User: A phenylalanine sits on a strand of acylphosphatase from Planctomycetia, in a site that also takes in a helix rich in charged residues. How does my nanobody meet this surface?

Target: MANSLQCRVVHFEGTVQGVGFRYTTRGIAEDFSVAGFVRNLRDGRVEVVVQGEPNEVERFLRAVEDRLGHYITAKSEDFVSPAADLTSFEIRC

Starting nanobody: QVQLVESGGGLVQAGGSLRLSCAASGFTNSKPAMYWYRQAPGKEREWVAAISSTGSSTEYADSVKGRFTISRDNAKNTVYLQMNSLKPEDTAVYYCYVLFRGEYWGQGTQVTVSA

Here is the predicted structure of the unmutated complex.
Amino acid sequence: MANSLQCRVVHFEGTVQGVGFRYTTRGIAEDFSVAGFVRNLRDGRVEVVVQGEPNEVERFLRAVEDRLGHYITAKSEDFVSPAADLTSFEIRC
Amino acid sequence: QVQLVESGGGLVQAGGSLRLSCAASGFTNSKPAMYWYRQAPGKEREWVAAISSTGSSTEYADSVKGRFTISRDNAKNTVYLQMNSLKPEDTAVYYCYVLFRGEYWGQGTQVTVSA
Repeated sequence: MANSLQCRVVHFEGTVQGVGFRYTTRGIAEDFSVAGFVRNLRDGRVEVVVQGEPNEVERFLRAVEDRLGHYITAKSEDFVSPAADLTSFEIRC
Repeated sequence: QVQLVESGGGLVQAGGSLRLSCAASGFTNSKPAMYWYRQAPGKEREWVAAISSTGSSTEYADSVKGRFTISRDNAKNTVYLQMNSLKPEDTAVYYCYVLFRGEYWGQGTQVTVSA
């Protein structure tokens, strides 16, 4: 099986800001071989951009939703082209 | 409660086509990405295809690129897998999957491709 990179943009809705969502997400990312970032959006959503091997990305997002799912009321997702400059997982403004 | 129900499997000769459907229910204001997986006899379940919330972006396993097409109709909460140029190696149980505050799998639908 070829090890291609997947880059996914996920938007979470709910009581997702002001509850430690970003810091928890970054902490979770330390257990996975993923790169990207998490940030608050002005409209109240949280954006997660995550890049890695597709199974690893899925396992990371599963872990996020297992830990933080009680804050989440809805999500949406897009697949985007991988970015060469994503080398770690960070919190962004 | 999220529920996924697959349909459309069957027996087909190599080179033939099938269209699978996955009817989803239990989403409230959410549009998670949706997936097809498959499991061949004696093998691990493997990812086949994925589709974004709006259907504007898709991803495919290398083994099915150019032969399979995933699509969705959000008004019906249904995802489709159009499978063309089928090979015996595509024989498997095909599963619909979604991640939304937990993992949800359908019951699976058998696809059998004869030589």

Model: The structures and every shift in binding here come from computation, not measurement. Numbering runs sequentially along each chain, without an antibody scheme.

The binder's CDR2 gathers around that phenylalanine, Phe79, while CDR1 and CDR2 form backbone hydrogen bonds with target Lys75 and Glu77 on the same strand. CDR3 spans the strand and the helix carrying target Glu58, Arg62 and Glu65. Each candidate is compared with the template, the best design so far.

User: What does Y35R+S56K do?

Model: It makes a far poorer predicted binder. In the template, Tyr35 of CDR1 hydrogen-bonds to target Arg8 and Glu58, while Ser56 of CDR2 only grazes target Asp78. The candidate cannot be placed reliably. An arginine near Arg8 may be repelled, but neither edit is tested alone.

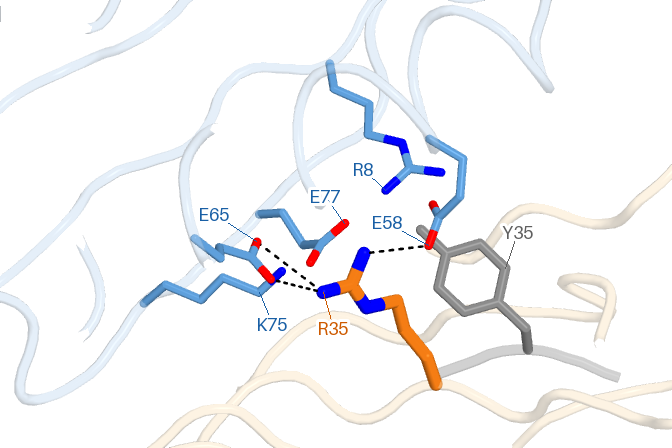
Y35R, with the old side chain in gray, the new one in orange and target residues, including Arg8 and Glu58, in blue. The close-ups each come from a single predicted structure, whose polar contacts are dashed; the text goes by what most predictions agree on, which may be fewer bonds.

User: And S52G?

Model: This candidate is a better predicted binder and becomes the template. Ser52 in CDR2 rests against target Phe79, whereas glycine hardly reaches Glu77, Asp78 or Phe79. Removing the side chain may let the loop settle against the strand. Elsewhere, binder Arg101 trades its packing on target Gly69 and Ile72 for a hydrogen bond to the Gly69 backbone.

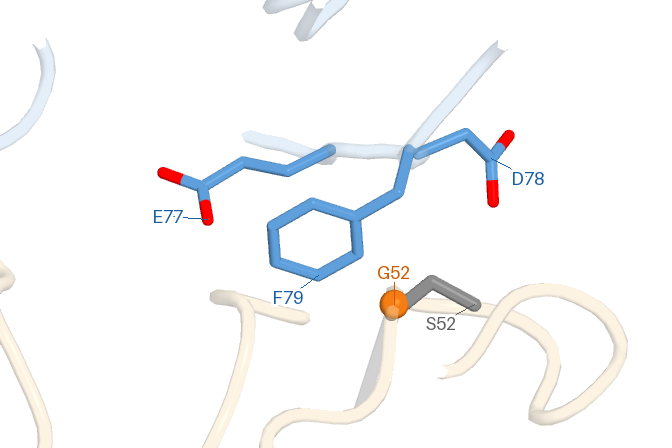
S52G beside target Glu77, Asp78 and Phe79.

User: What about G52Q?

Model: The result is a much poorer predicted binder, with no dependable pose. Glycine lies close to the target strand, so glutamine probably needs more room than there is.

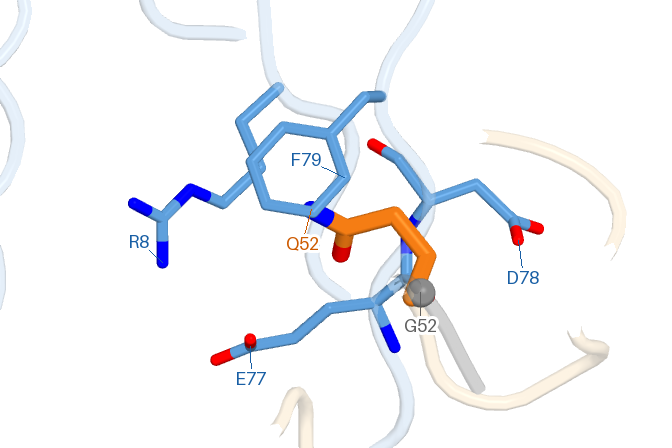
G52Q laid onto the earlier design's pose, near target Glu77, Asp78 and Phe79.

User: How does P32N fare?

Model: It is a far poorer predicted binder. Pro32 in CDR1 lies against target Lys75, which asparagine only brushes. Binder Lys31 loses its backbone bond with Lys75 and binder Arg101 its bond to Gly69, although binder Tyr35 gains contact with Arg8 and Phe79. Proline's rigid ring may hold the loop in shape for pairing with the strand.

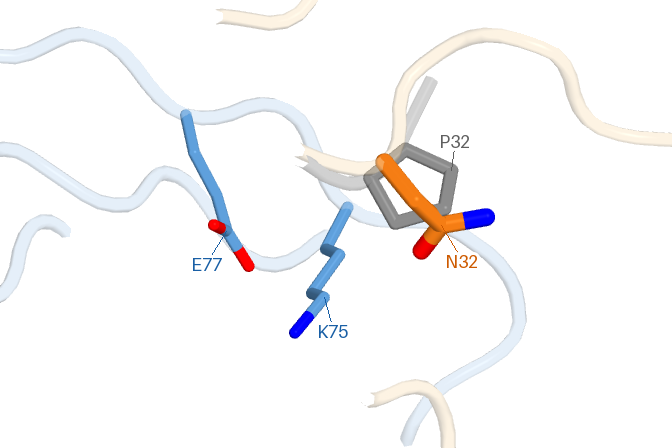
P32N with target Lys75 and Glu77.

User: What comes of S57N+L99V?

Model: A poorer predicted binder. Ser57 in CDR2 hydrogen-bonds to target Asp78 and the Phe79 backbone, while asparagine shifts to target Val80 and Ser81. Leu99 in CDR3 leans on the target helix at Leu61, Arg62 and Glu65, whereas valine lies along the strand from Lys75 to Glu77. Binder Tyr35 also loses its bond to Glu58. Reduced contact with the helix may be the cost, though the edits cannot be separated.

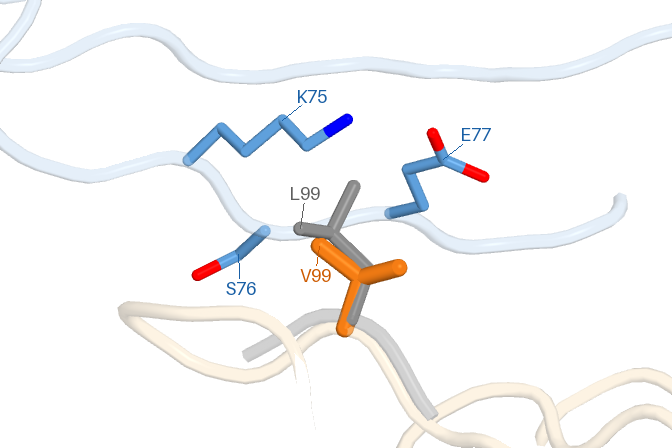
L99V with target Lys75, Ser76 and Glu77, the old binder laid onto the new pose.

User: And S53T?

Model: That gives a much poorer predicted binder. Ser53 in CDR2 sits against target Ser76 and hydrogen-bonds to the Glu77 backbone. With threonine, no trustworthy pose emerges, perhaps because its branching methyl group crowds the closely paired backbones.

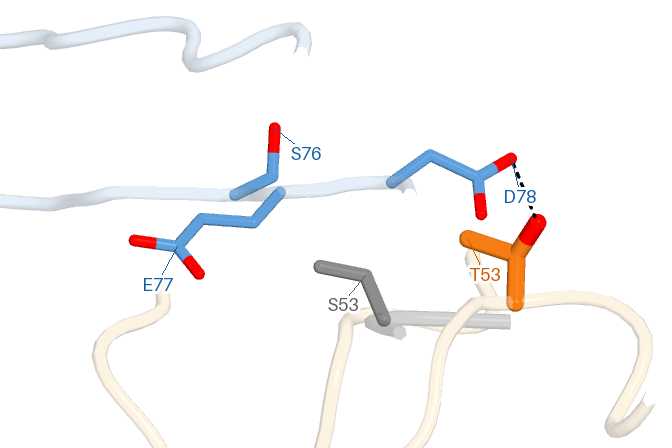
S53T beside target Ser76, Glu77 and Asp78.

User: What happens with K31Y+T54S?

Model: The pair yields a better predicted binder, and both edits join the template. Tyr31 in CDR1 keeps lysine's backbone bond with target Lys75, and Ser54 in CDR2, like threonine, only skims target Asp78. Binder Arg101 regains contact with Ile72. Removing a positive charge near Lys75 might help, but the contacts do not show which edit matters.

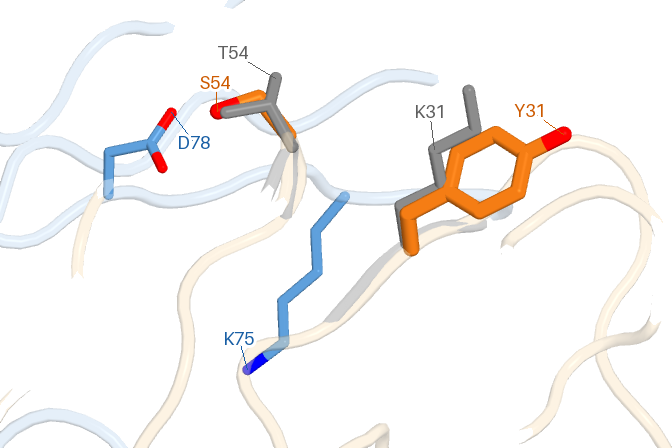
K31Y+T54S with target Lys75 and Asp78.

User: What does F100W change?

Model: It produces a better predicted binder and is carried forward. Phe100 in CDR3 covers target Thr73, Ala74 and Lys75. Tryptophan keeps those contacts and extends to Ile72, which binder Arg101 stops packing against. The larger ring probably covers this end of the strand more fully.

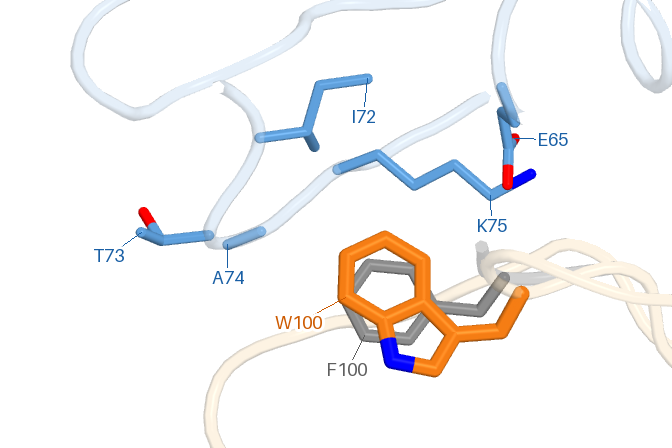
F100W against target Ile72, Thr73, Ala74 and Lys75.

User: How about P32L?

Model: This is a far poorer predicted binder. Leucine still touches target Lys75, but binder Tyr31 and Ala33 lose their backbone hydrogen bonds to Lys75 and Glu77, and binder Ser30 leaves Ala74. New packing by binder Tyr35 does not compensate. As with asparagine, the losses suggest that proline supports its neighbours' geometry.

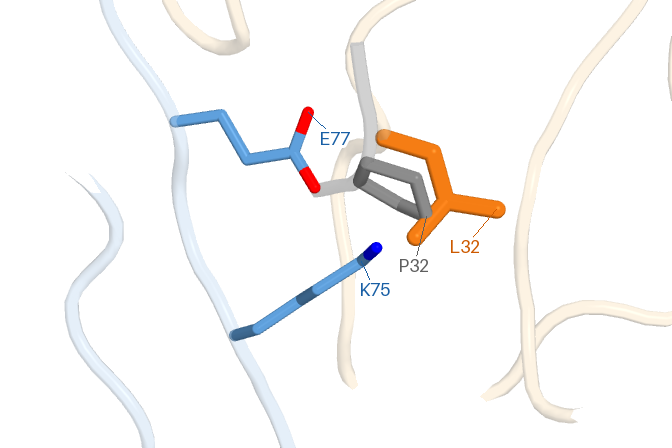
P32L near target Lys75 and Glu77.

User: And Y31W+G52N?

Model: Together they make a much poorer predicted binder, whose position on the target is uncertain. Binder Tyr31 bonds to target Lys75 through its backbone, which tryptophan could in principle also do. Crowding near Phe79 by the new Asn52 would fit the glutamine result, but tryptophan may contribute.

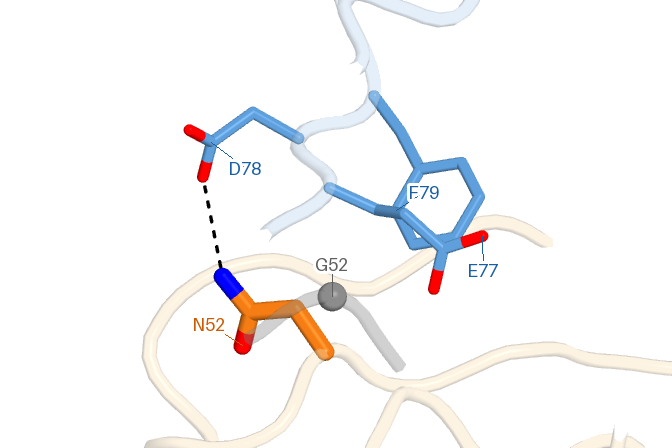
G52N beside target Glu77, Asp78 and Phe79.

User: What is the effect of S53D?

Model: The candidate is a poorer predicted binder. Aspartate preserves serine's hydrogen bonds to target Glu77 and touches more of the strand, but puts a negative charge close to target Asp78. Binder Tyr31 gains a backbone bond with Glu77, while binder Pro32 loses contact with Lys75. Repulsion plausibly outweighs the added contact.

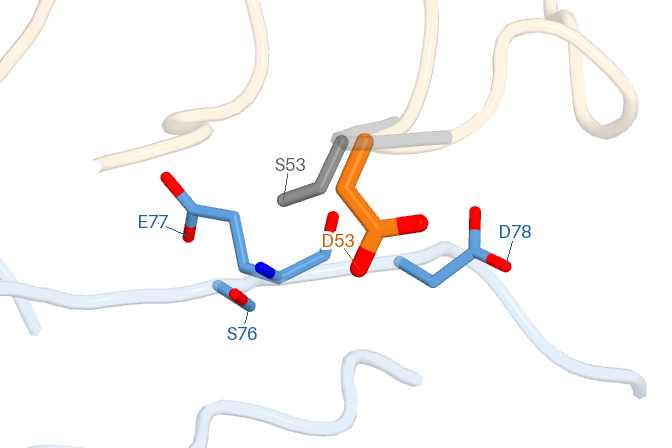
S53D with target Ser76, Glu77 and Asp78.

User: How does Y31T compare?

Model: It comes out as a poorer predicted binder. Threonine makes the same backbone bond with target Lys75 as tyrosine, so the contacts leave the difference unexplained.

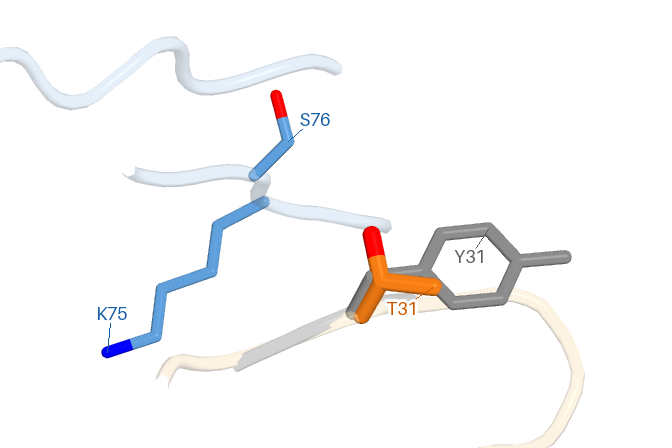
Y31T near target Lys75 and Ser76.

User: What about R101K?

Model: Lysine gives a better predicted binder, which becomes the template. This CDR3 residue retains arginine's hydrogen bonds to target Glu65 and the Ile72 backbone, adds one to the Gly69 backbone, and nestles against Gly69 and Ile72. Its compact charged tip may suit the backbone carbonyls at the helix's end better than arginine's broad one.

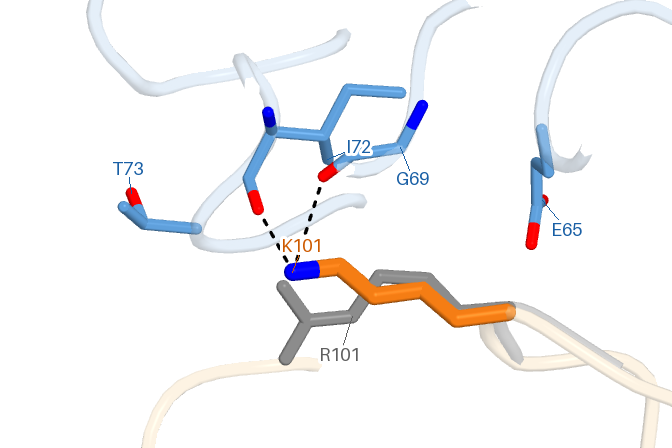
R101K among target Glu65, Gly69, Ile72 and Thr73.

User: And L99P+W100F?

Model: That candidate is a far poorer predicted binder. Binder Leu99 touches target Glu58, Leu61, Arg62 and Glu65, and of these proline keeps only Glu58. Phenylalanine gives up tryptophan's contact with target Thr73, and binder Tyr35 loses its bond to Glu58. Earlier templates tolerate phenylalanine, so lost helix packing is a likely cause, though proline is not tested alone.

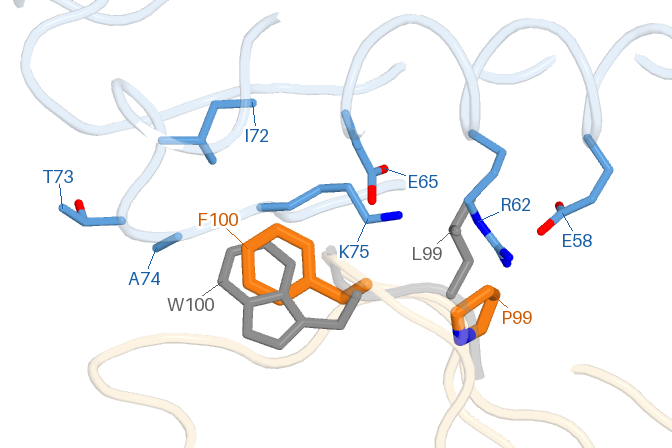
L99P+W100F with target Glu58, Arg62, Glu65 and Ile72 through Lys75.

User: What does P32R+I51R give?

Model: A much poorer predicted binder, lacking a credible pose. The edits replace the CDR1 proline resting on target Lys75 and a CDR2 isoleucine that scarcely meets target Phe79. Losing proline fits the earlier results at that position, but either long, charged side chain could disturb its loop.

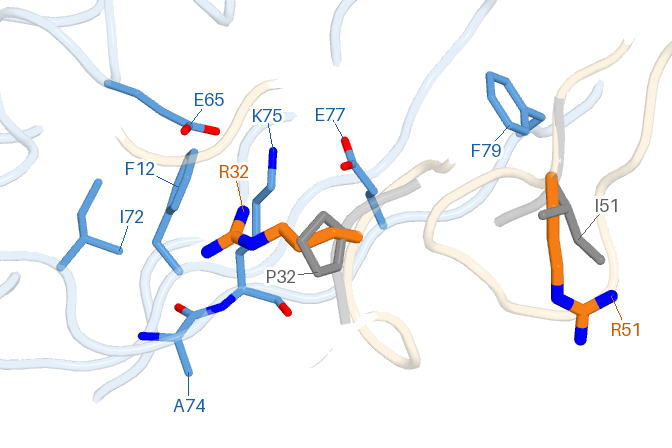
P32R+I51R laid onto the earlier design's pose, with target residues including Lys75, Glu77 and Phe79.

User: How does W100L do?

Model: Leucine makes this a far poorer predicted binder. Tryptophan spans target Ile72 through Lys75, while leucine reaches only Lys75. Binder Pro32 also loses its contact with Lys75, and binder Lys101 its bond to Gly69. The patch seems to need a broad ring, with hydrophobic character alone falling short.

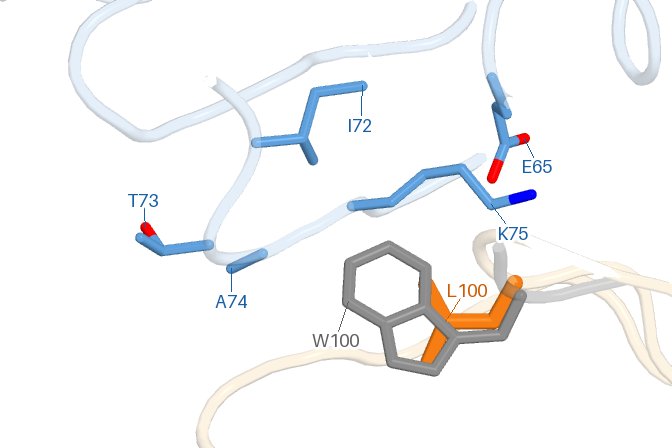
W100L against target Ile72, Thr73, Ala74 and Lys75.

User: Which design is best overall?

Model: The template carrying K31Y+S52G+T54S+F100W+R101K. It is a far better predicted binder than the starting nanobody, and its interface is modelled with confidence.

Final sequence: QVQLVESGGGLVQAGGSLRLSCAASGFTNSYPAMYWYRQAPGKEREWVAAIGSSGSSTEYADSVKGRFTISRDNAKNTVYLQMNSLKPEDTAVYYCYVLWKGEYWGQGTQVTVSA

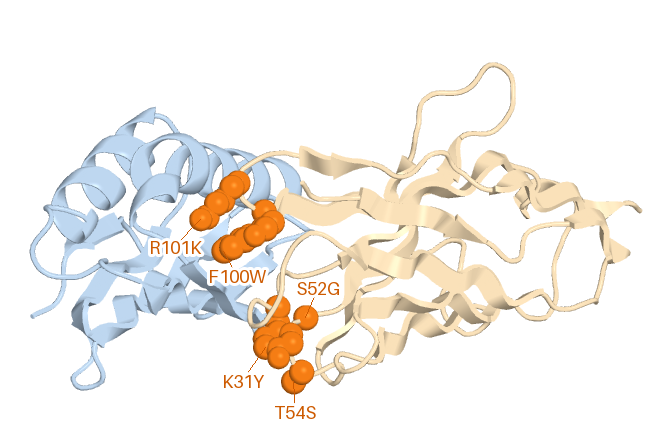
The whole final complex, with the target in pale blue, the binder in pale orange and the side chains that differ from the start as orange spheres.

User: What does this target want from a binder?

Model: The predictions favor close backbone pairing with the target strand from Lys75 to Phe79. In CDR1, that means proline at 32, with tyrosine preferred to threonine at 31. In CDR2, it means small residues: glycine at 52 and serine at 53. Binder Ser54 and Ser57 hydrogen-bond to target Asp78 in the final model, though neither is tested alone, and binder Ala33, Ala50, Ser57 and Glu59 surround Phe79.

In CDR3, they favor a large aromatic at 100 over target Ile72 through Lys75, and lysine at 101 against the backbone of Gly69 and Ile72. The target helix is met by binder Leu99, by hydrogen bonds from binder Tyr35 and Tyr97 to Glu58, and by a salt bridge from binder Glu103 to Arg62.

They disfavor replacing the binder's Pro32, adding bulk at 52, putting a branched or acidic side chain at 53, and losing the ring at 100. Replacing Tyr35 or Leu99 also looks costly, although that evidence comes only from paired edits.